A nanobody against a peptidoglycan binding domain-containing protein

Target, from Sphingomonadales (possibly one domain of the protein): MGPGIATGFLQRSLNALNRNGRDFTEIAVDRQIGGKTLAALQTFLQRRRPDGETILLKAVEALQGARYIKLAEQRPANEAFLYGWLAHRIS

Starting nanobody: QVQLAESGGGLVQPGGSLRLSCSASGGTDDLLRMGWYRQAPGKQRELVASILYFFGPFTNYADSVKGRFTISRDNVEKRVYLEMNNLKPEDTAVYYCNAHTLHGSYWGQGTQVTVSS

Here is the predicted structure of the unmutated complex.
């Protein structure tokens, strides 16, 4: 998966968890990890201690899961990959 | 799939220091976070310290270890370290390395840390 896709997941996750703009000013989902994204991440992690980091990573994982479901819907050959990916999320 | 190898545990006197090491191998692409959890007998596993990888080197610490423990990473070798200073009997536990990738969460086998006179 490309770095831009993962960064987009981070940005979407931060915005979605931002309690209606309460923790930081919402950021552009531009798939670039720059100063505004890093500042929002830092503020989120500080204000949502200690659990926020884990919750944020779960949100990023959920977006990756949604992406794999979409890929499987578009190309049946990807269905086995989706099954394996979901199976490894248990722990 | 990610395989984790922990080392550095042992027996130490109160006030002493230990350094834990954990290396990750296998599918470490998309590594998001590595960290350390611990579990004392009869207690639930708790986060001790973590460090982000892909999104930046931000660290997180349990309040009980803040100022005494330091987590760090080696990006080239995909290795994380936990420097534990001023150890106390209440730090006695099995310490587990954890890696969180975009594809799942993986655990080491654990290393025992015992702080006792």
């Amino acid at each position: 998966m490309g770095p831009g896709i993962a960064t987009g997941f981070l940005q979407r996750s931060l915005n979605a968890l931002n309690r209606n703009g309460r923790d930081f000013t919402e950021i552009a989902v531009d798939r670039q990890i720059g100063g505004k994204t890093l500042a929002a991440l830092q503020t989120f992690l500080q204000r949502r201690r200690p659990d926020g980091e884990t919750i944020l990573l779960k949100a990023v994982e959920a977006l990756q899961g949604a992406r794999y479901i979409k890929l499987a819907e578009q190309r049946p050959a990807n269905e086995a990959f989706l099954y394996g990916w979901l199976a490894h999320r248990i722990s | 799939q990610v395989q984790l190898a922990e080392s550095g545990g042992g027996l130490v006197q109160p006030g002493g220091s230990l350094r834990l090491s954990c290396s990750a191998s296998g599918g470490t692409d998309d590594l998001l976070r590595m960290g350390w959890y611990r579990q004392a007998p009869g207690k639930q596993r708790e986060l001790v310290a973590s460090i982000l990888y892909f999104f930046g080197p931000f660290t997180n610490y349990a309040d009980s270890v803040k100022g005494r423990f330091t987590i760090s990473r080696d990006n080239v070798e995909k290795r994380v370290y936990l420097e534990m200073n001023n150890l106390k009997p209440e730090d006695t536990a099995v310490y587990y390395c954890n890696a969180h990738t975009l594809h799942g969460s993986y655990w080491g086998q654990g290393t025992q840390v015992t702080v006792s006179s």

The site is mostly helical. In the starting design, CDR2 meets a hydrophobic surface that includes target A6, L10, I33 and L41. CDR1 lies against target E53 and L57, CDR3 reaches toward target E61 and W85, and the framework meets target R49 and P50. Numbering runs sequentially along each chain, without an antibody scheme.

All structures and binding effects here are computed estimates that only experiments could confirm. Each candidate mutates the nanobody and is compared with the baseline, the best design so far.

1. The first candidate carries F55W, L102V, H103N and S105P. Binder F55 sits among target A6, L10, I33, L57 and V60. In CDR3, L102 touches target M1 and V60, H103 meets target Y68 and W85, and S105 grazes the surface. Predicted binding is stronger, and all four mutations enter the baseline. W55 keeps most of the hydrophobic contacts and hydrogen-bonds to target T7, which phenylalanine cannot do. V102 adds target Q64, while N103 hydrogen-bonds to target Q64, W85 and, through backbone, R89. The added polar pairing probably helps, though no single mutation can be credited.

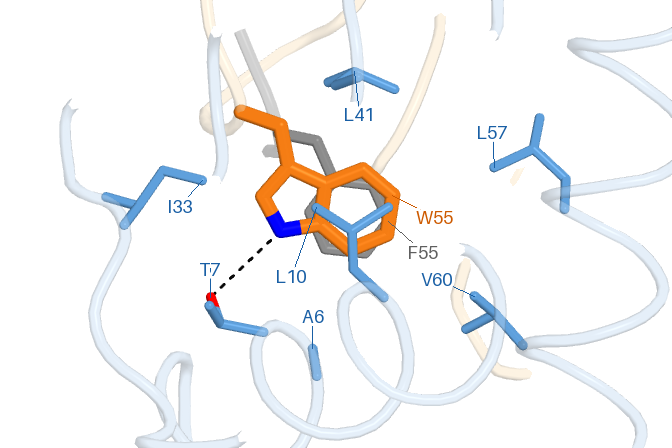
F55W among target A6, T7, L10 and I33, with the old side chain gray, the new one orange and target residues blue. Only one of the repeated predictions is pictured each time, with dashes for its possible hydrogen bonds; the discussion ignores those that don't recur across predictions.

2. F58W in CDR2 joins P105L and Y106W in CDR3. Binder F58 rests against target L41, Q42 and L45, P105 skims target E61, and Y106 has no steady partner. Computed binding drops sharply, and the complex cannot be modelled reliably. All three side chains grow, so crowding is possible.

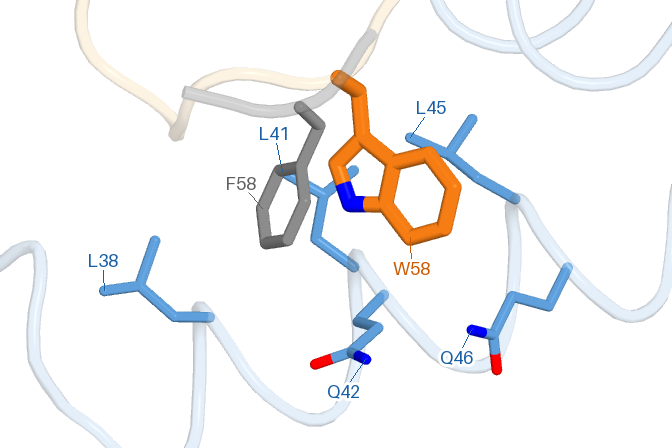
F58W beside target L41, Q42 and L45.

3. G56F and G104E replace two loop glycines, the first just reaching target L38, the second brushing target E61 and R89. The candidate ranks far lower, with no dependable binding geometry. Phenylalanine may strain the CDR2 turn, and glutamate may be repelled by target E61.

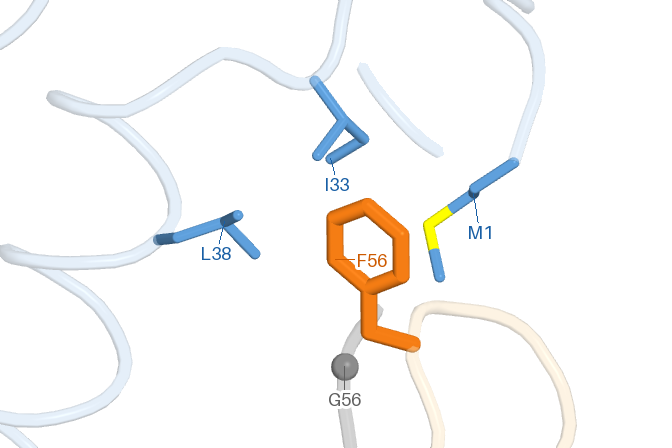
G56F near target I33 and L38.

4. G56R, F58M and G104P alter the same glycines and the ring lying against target L41, Q42 and L45. Predicted affinity decreases greatly, and the nanobody's placement becomes uncertain. Glycine permits backbone angles that other residues, especially proline, resist, so the loops may change shape.

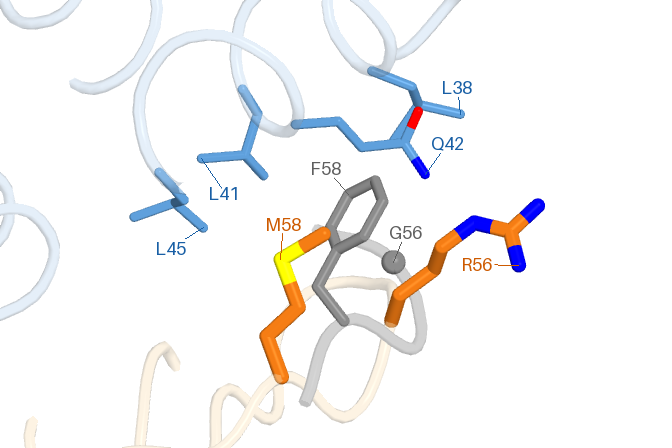
F58M and G56R with target L38, L41, Q42 and L45.

5. This candidate combines R33D, F54M, N103T and Y106P. Binder R33 forms a salt bridge with target E53, hydrogen-bonds to target T54 and touches target L57. F54 grazes the target's first helix, N103 bonds to target Q64 and W85, and Y106 lacks a stable contact. Predicted binding is much weaker, and no trustworthy complex emerges. Placing an acid beside target E53 is a plausible cause.

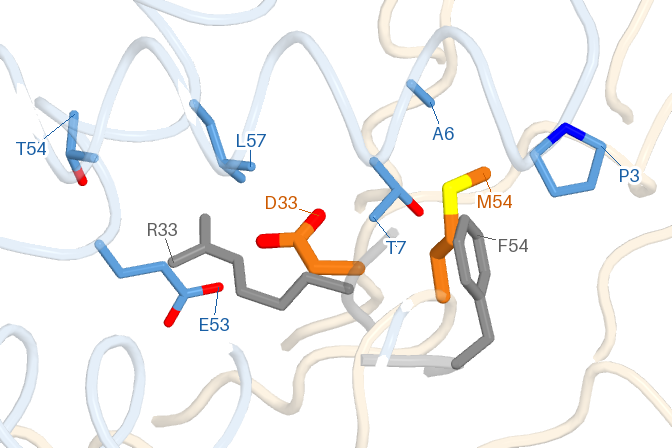
R33D and F54M with target P3, A6, E53 and T54.

6. D30S and R33S in CDR1 accompany V102Y and G104D. Binder D30 touches target M1, R33 pairs with target E53, V102 meets target M1, V60 and Q64, and G104 lies near target E61. Computed binding goes far down, leaving the arrangement unresolved. Serine cannot preserve the salt bridge, and tyrosine may be too large for valine's niche.

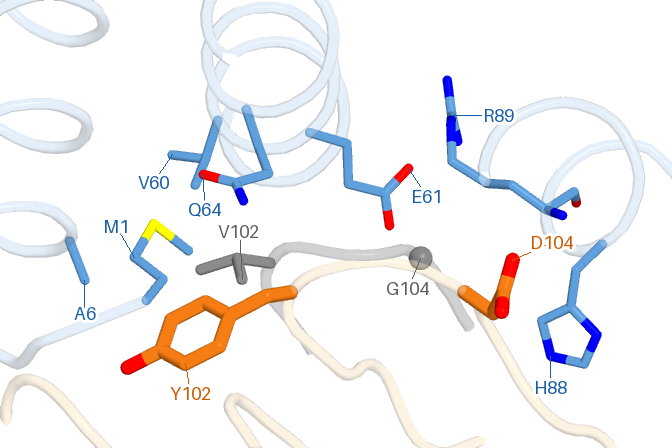
V102Y and G104D near target M1, V60, E61 and Q64.

7. Next come R33N, F54R and W55V, at the partner of target E53, the ring skimming target P3, and the indole among target A6, T7, L10, I33 and V60. The result ranks much lower. N33 still hydrogen-bonds to target E53 but has no charge, and R54 touches target P3. V55 reaches only target I33 and L41. The lost salt bridge and poorly filled hydrophobic patch probably both matter.

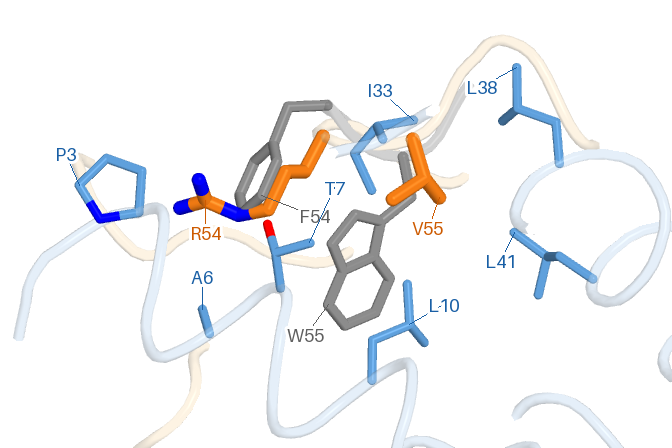
W55V and F54R with target P3, A6, L10 and I33.

8. F58S and N103E change the ring against target L41, Q42 and L45 and the amide bonded to target Q64 and W85. Predicted affinity decreases. S58 makes only glancing contact. E103 hydrogen-bonds to target Y68 and retains target W85, but loses target Q64 and R89. Binder W55 also loses target A6 and T7, suggesting that the cost spreads beyond the mutated positions.

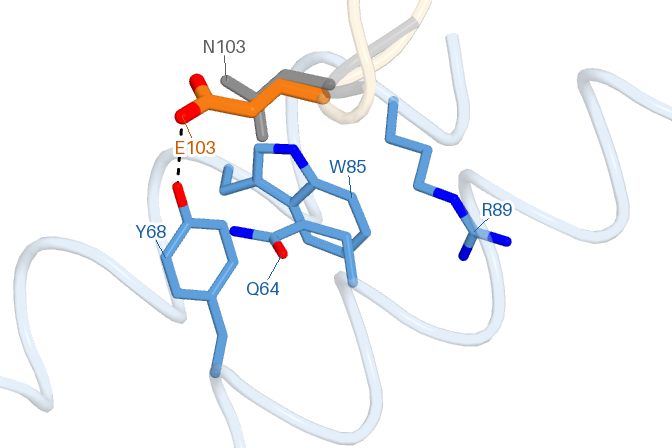
N103E among target Q64, Y68, W85 and R89.

9. F54A, F58G, H100N and V102S all shrink side chains. Binder F54 lies near target P3, F58 against target L45, H100 against target L57, and V102 against target V60. Predicted binding is far weaker, with no credible docking. Removing so much nonpolar surface at once is a likely explanation.

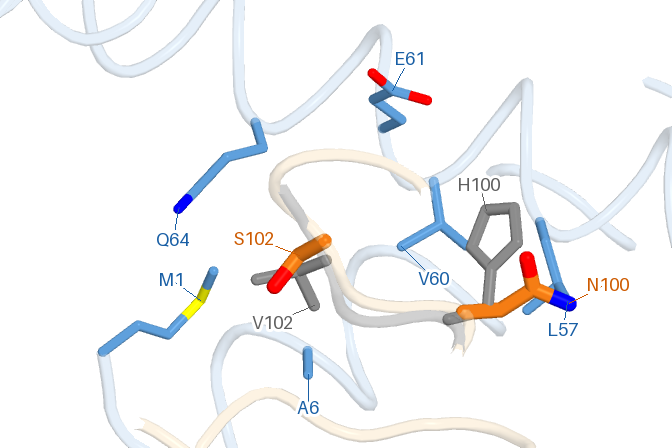
V102S and H100N overlaid on the baseline pose, near target L57, V60 and Q64.

10. L32W, W55L and P105N span all three loops. Binder L32 touches target L57, W55 covers the patch around target L10, and P105 skims target E61. Computed binding falls steeply, and the orientation is undetermined. Leucine at 55 cannot hydrogen-bond to target T7, while tryptophan at 32 may crowd target L57.

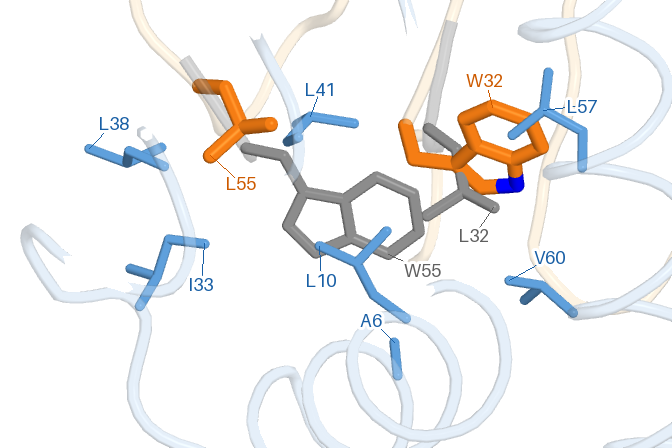
W55L and L32W overlaid on the baseline pose, with target L10, I33 and L57.

11. The mutations are R33V, L52D, F58M and G104N. Binder R33 and L52 both contact target E53, F58 meets target L45, and G104 brushes target R89. This candidate ranks far lower and yields no reliable complex. Target E53 would lose its positive partner and gain a negative neighbor, probably an unfavorable exchange.

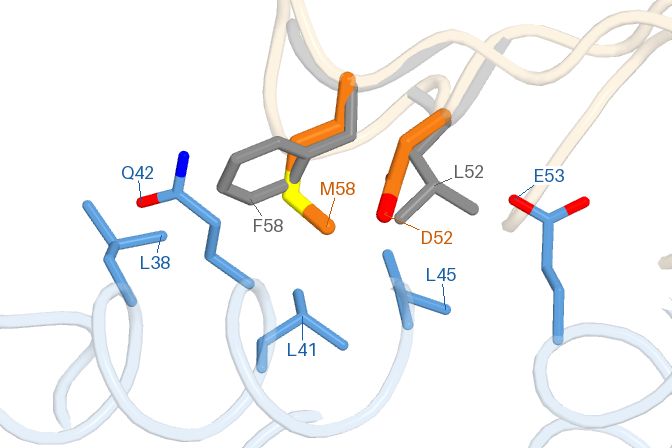
F58M and L52D overlaid on the baseline pose, with target L41, L45 and E53.

12. D30R, R33Y and G56S replace the binder residues beside target M1, E53 and L38, respectively. Predicted affinity decreases markedly, and no convincing fit is found. An arginine at 30 apparently cannot compensate for one removed from 33, although losing G56 may also contribute.

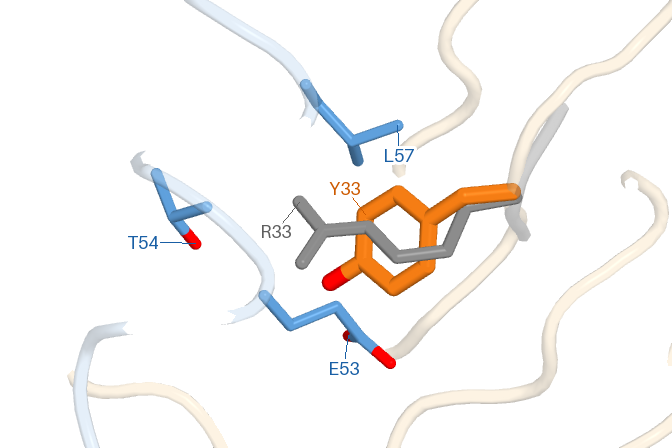
R33Y overlaid on the baseline pose, beside target E53, T54 and L57.

13. F54E, G56P and F58L in CDR2 come with Y106Q. The CDR2 residues lie near target P3, L38 and L45, respectively, while Y106 has no lasting contact. Computed binding goes down heavily, and the model settles on no clear placement. Proline may distort the turn that presents binder W55.

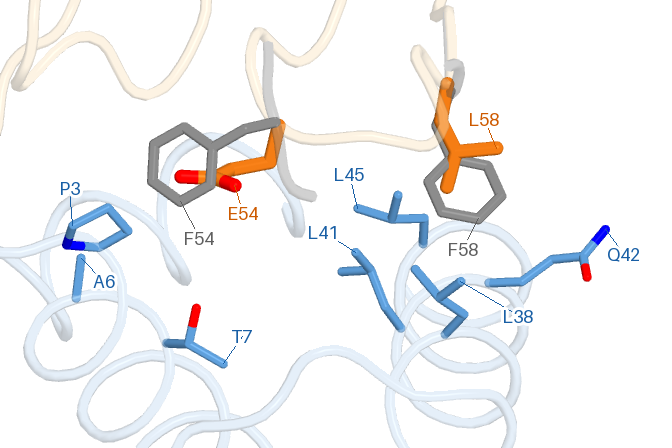
F58L and F54E overlaid on the baseline pose, with target P3, A6, L41 and L45.

14. Y53F, F58T and H100R are tried together. Binder Y53 has no steady partner, F58 lies against target L41, Q42 and L45, and H100 touches target L57. Predicted affinity increases, and all three are carried forward. R100 keeps target L57 and forms a salt bridge with target E61. T58 hydrogen-bonds to target Q42 and still touches target L45, perhaps through the methyl group that serine lacks. F53 stays uninvolved. The new polar pairs are the likely benefit, though their shares cannot be separated.

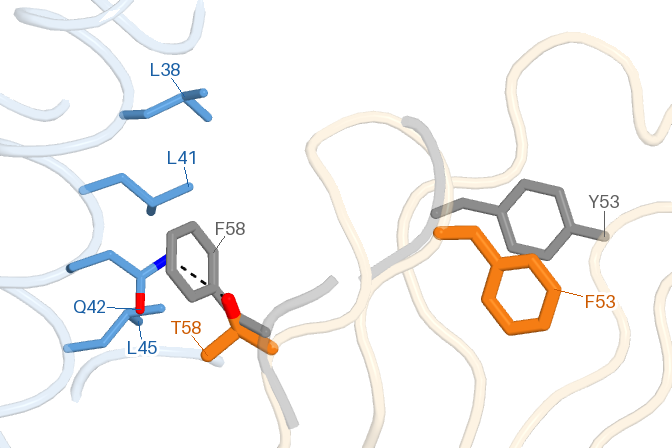
F58T and Y53F, with target L38, L41, Q42 and L45.

15. F54M and G104R replace a ring touching target P3 and a glycine brushing target E61 and R89. Predicted binding is stronger, making this the baseline. M54 contacts target A6 and R104 lies along target R89, while binder W55 regains target V60 and V102 gains target F9. Closer packing may explain the gain, since R104 forms no salt bridge. Evidently position 104 need not be glycine, and F54M was probably not what spoiled candidate 5.

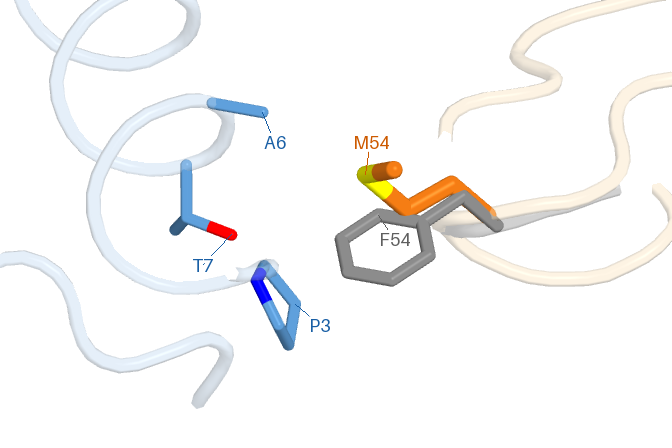
F54M beside target P3, A6 and T7.

16. L32I, N103G and R104Y alter the contact with target L57, the hydrogen bonds to target Q64 and W85, and the contact with target R89. The candidate ranks far lower. I32 hardly reaches target L57, G103 keeps only a backbone bond to target W85, and Y104 lies against target W85 and H88. Binder R33 and L52 also lose packing around target E53, so both ends of the interface appear to loosen.

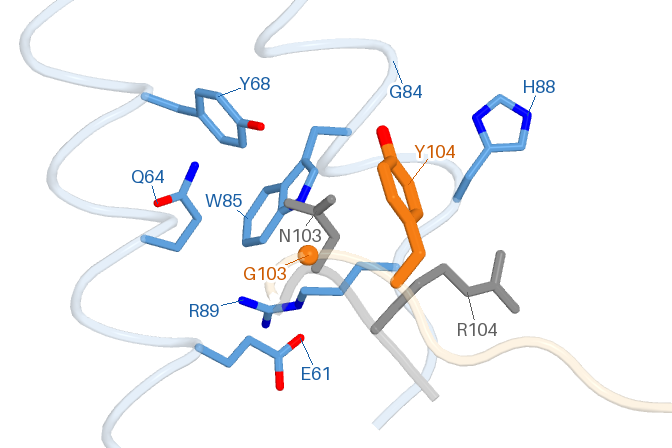
N103G and R104Y among target Q64, W85, H88 and R89.

17. W55F, T58F and V102L restore starting residues, alongside N103D. Binder W55 hydrogen-bonds to target T7, T58 to target Q42, and N103 to target Q64 and W85, while V102 touches target M1, F9 and Q64. Computed binding goes down. The phenylalanines make hydrophobic contacts but forfeit both hydrogen bonds, and L102 loses target F9. D103 bonds to target Q64 and Y68 but no longer to target W85 or R89. Broader packing at 58 apparently does not offset these losses.

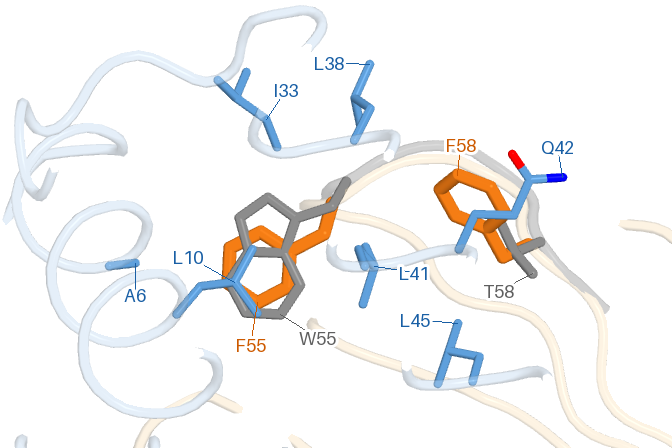
W55F and T58F with target A6, L10, I33, Q42 and L45.

Candidate 15 is the best overall, with a confidently modelled interface and much stronger predicted binding than the start. It carries Y53F, F54M, F55W, F58T, H100R, L102V, H103N, G104R and S105P.

Final nanobody: QVQLAESGGGLVQPGGSLRLSCSASGGTDDLLRMGWYRQAPGKQRELVASILFMWGPTTNYADSVKGRFTISRDNVEKRVYLEMNNLKPEDTAVYYCNARTVNRPYWGQGTQVTVSS

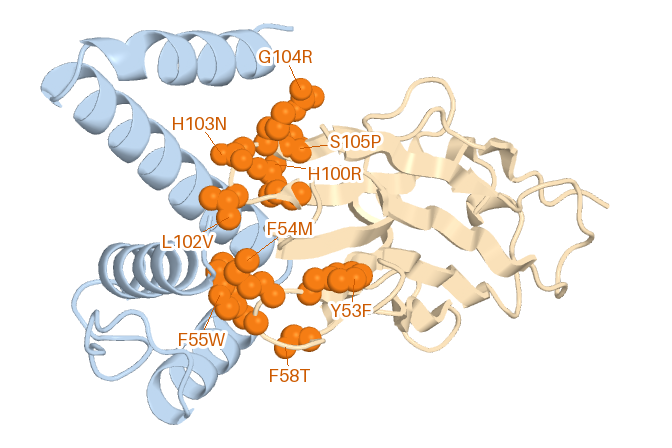
The final complex, with the target pale blue, the binder pale orange and side chains that differ from the start as orange spheres.

For this target, the predictions favor a hydrophobic center flanked by matched polar groups. Binder position 55 suits tryptophan, which covers target A6, L10, I33, L57 and V60 while bonding to T7. Arginines at binder 33 and 100 pair with target E53 and E61 and join binder L32 around target L57. Threonine at 58 serves both target Q42 and L45, and asparagine at 103 bridges target Q64 and W85. Nonpolar M54 and V102, along with R104, complete the binder's packing. Binder S50 and L52 at target E53, and the framework contacts with target R49 and P50, persist from the start.

The predictions disfavor replacing binder R33, G56 or N103, shrinking W55, and placing acids near target E53 or E61. Every candidate combines several mutations, so these preferences are inferences from patterns rather than isolated effects.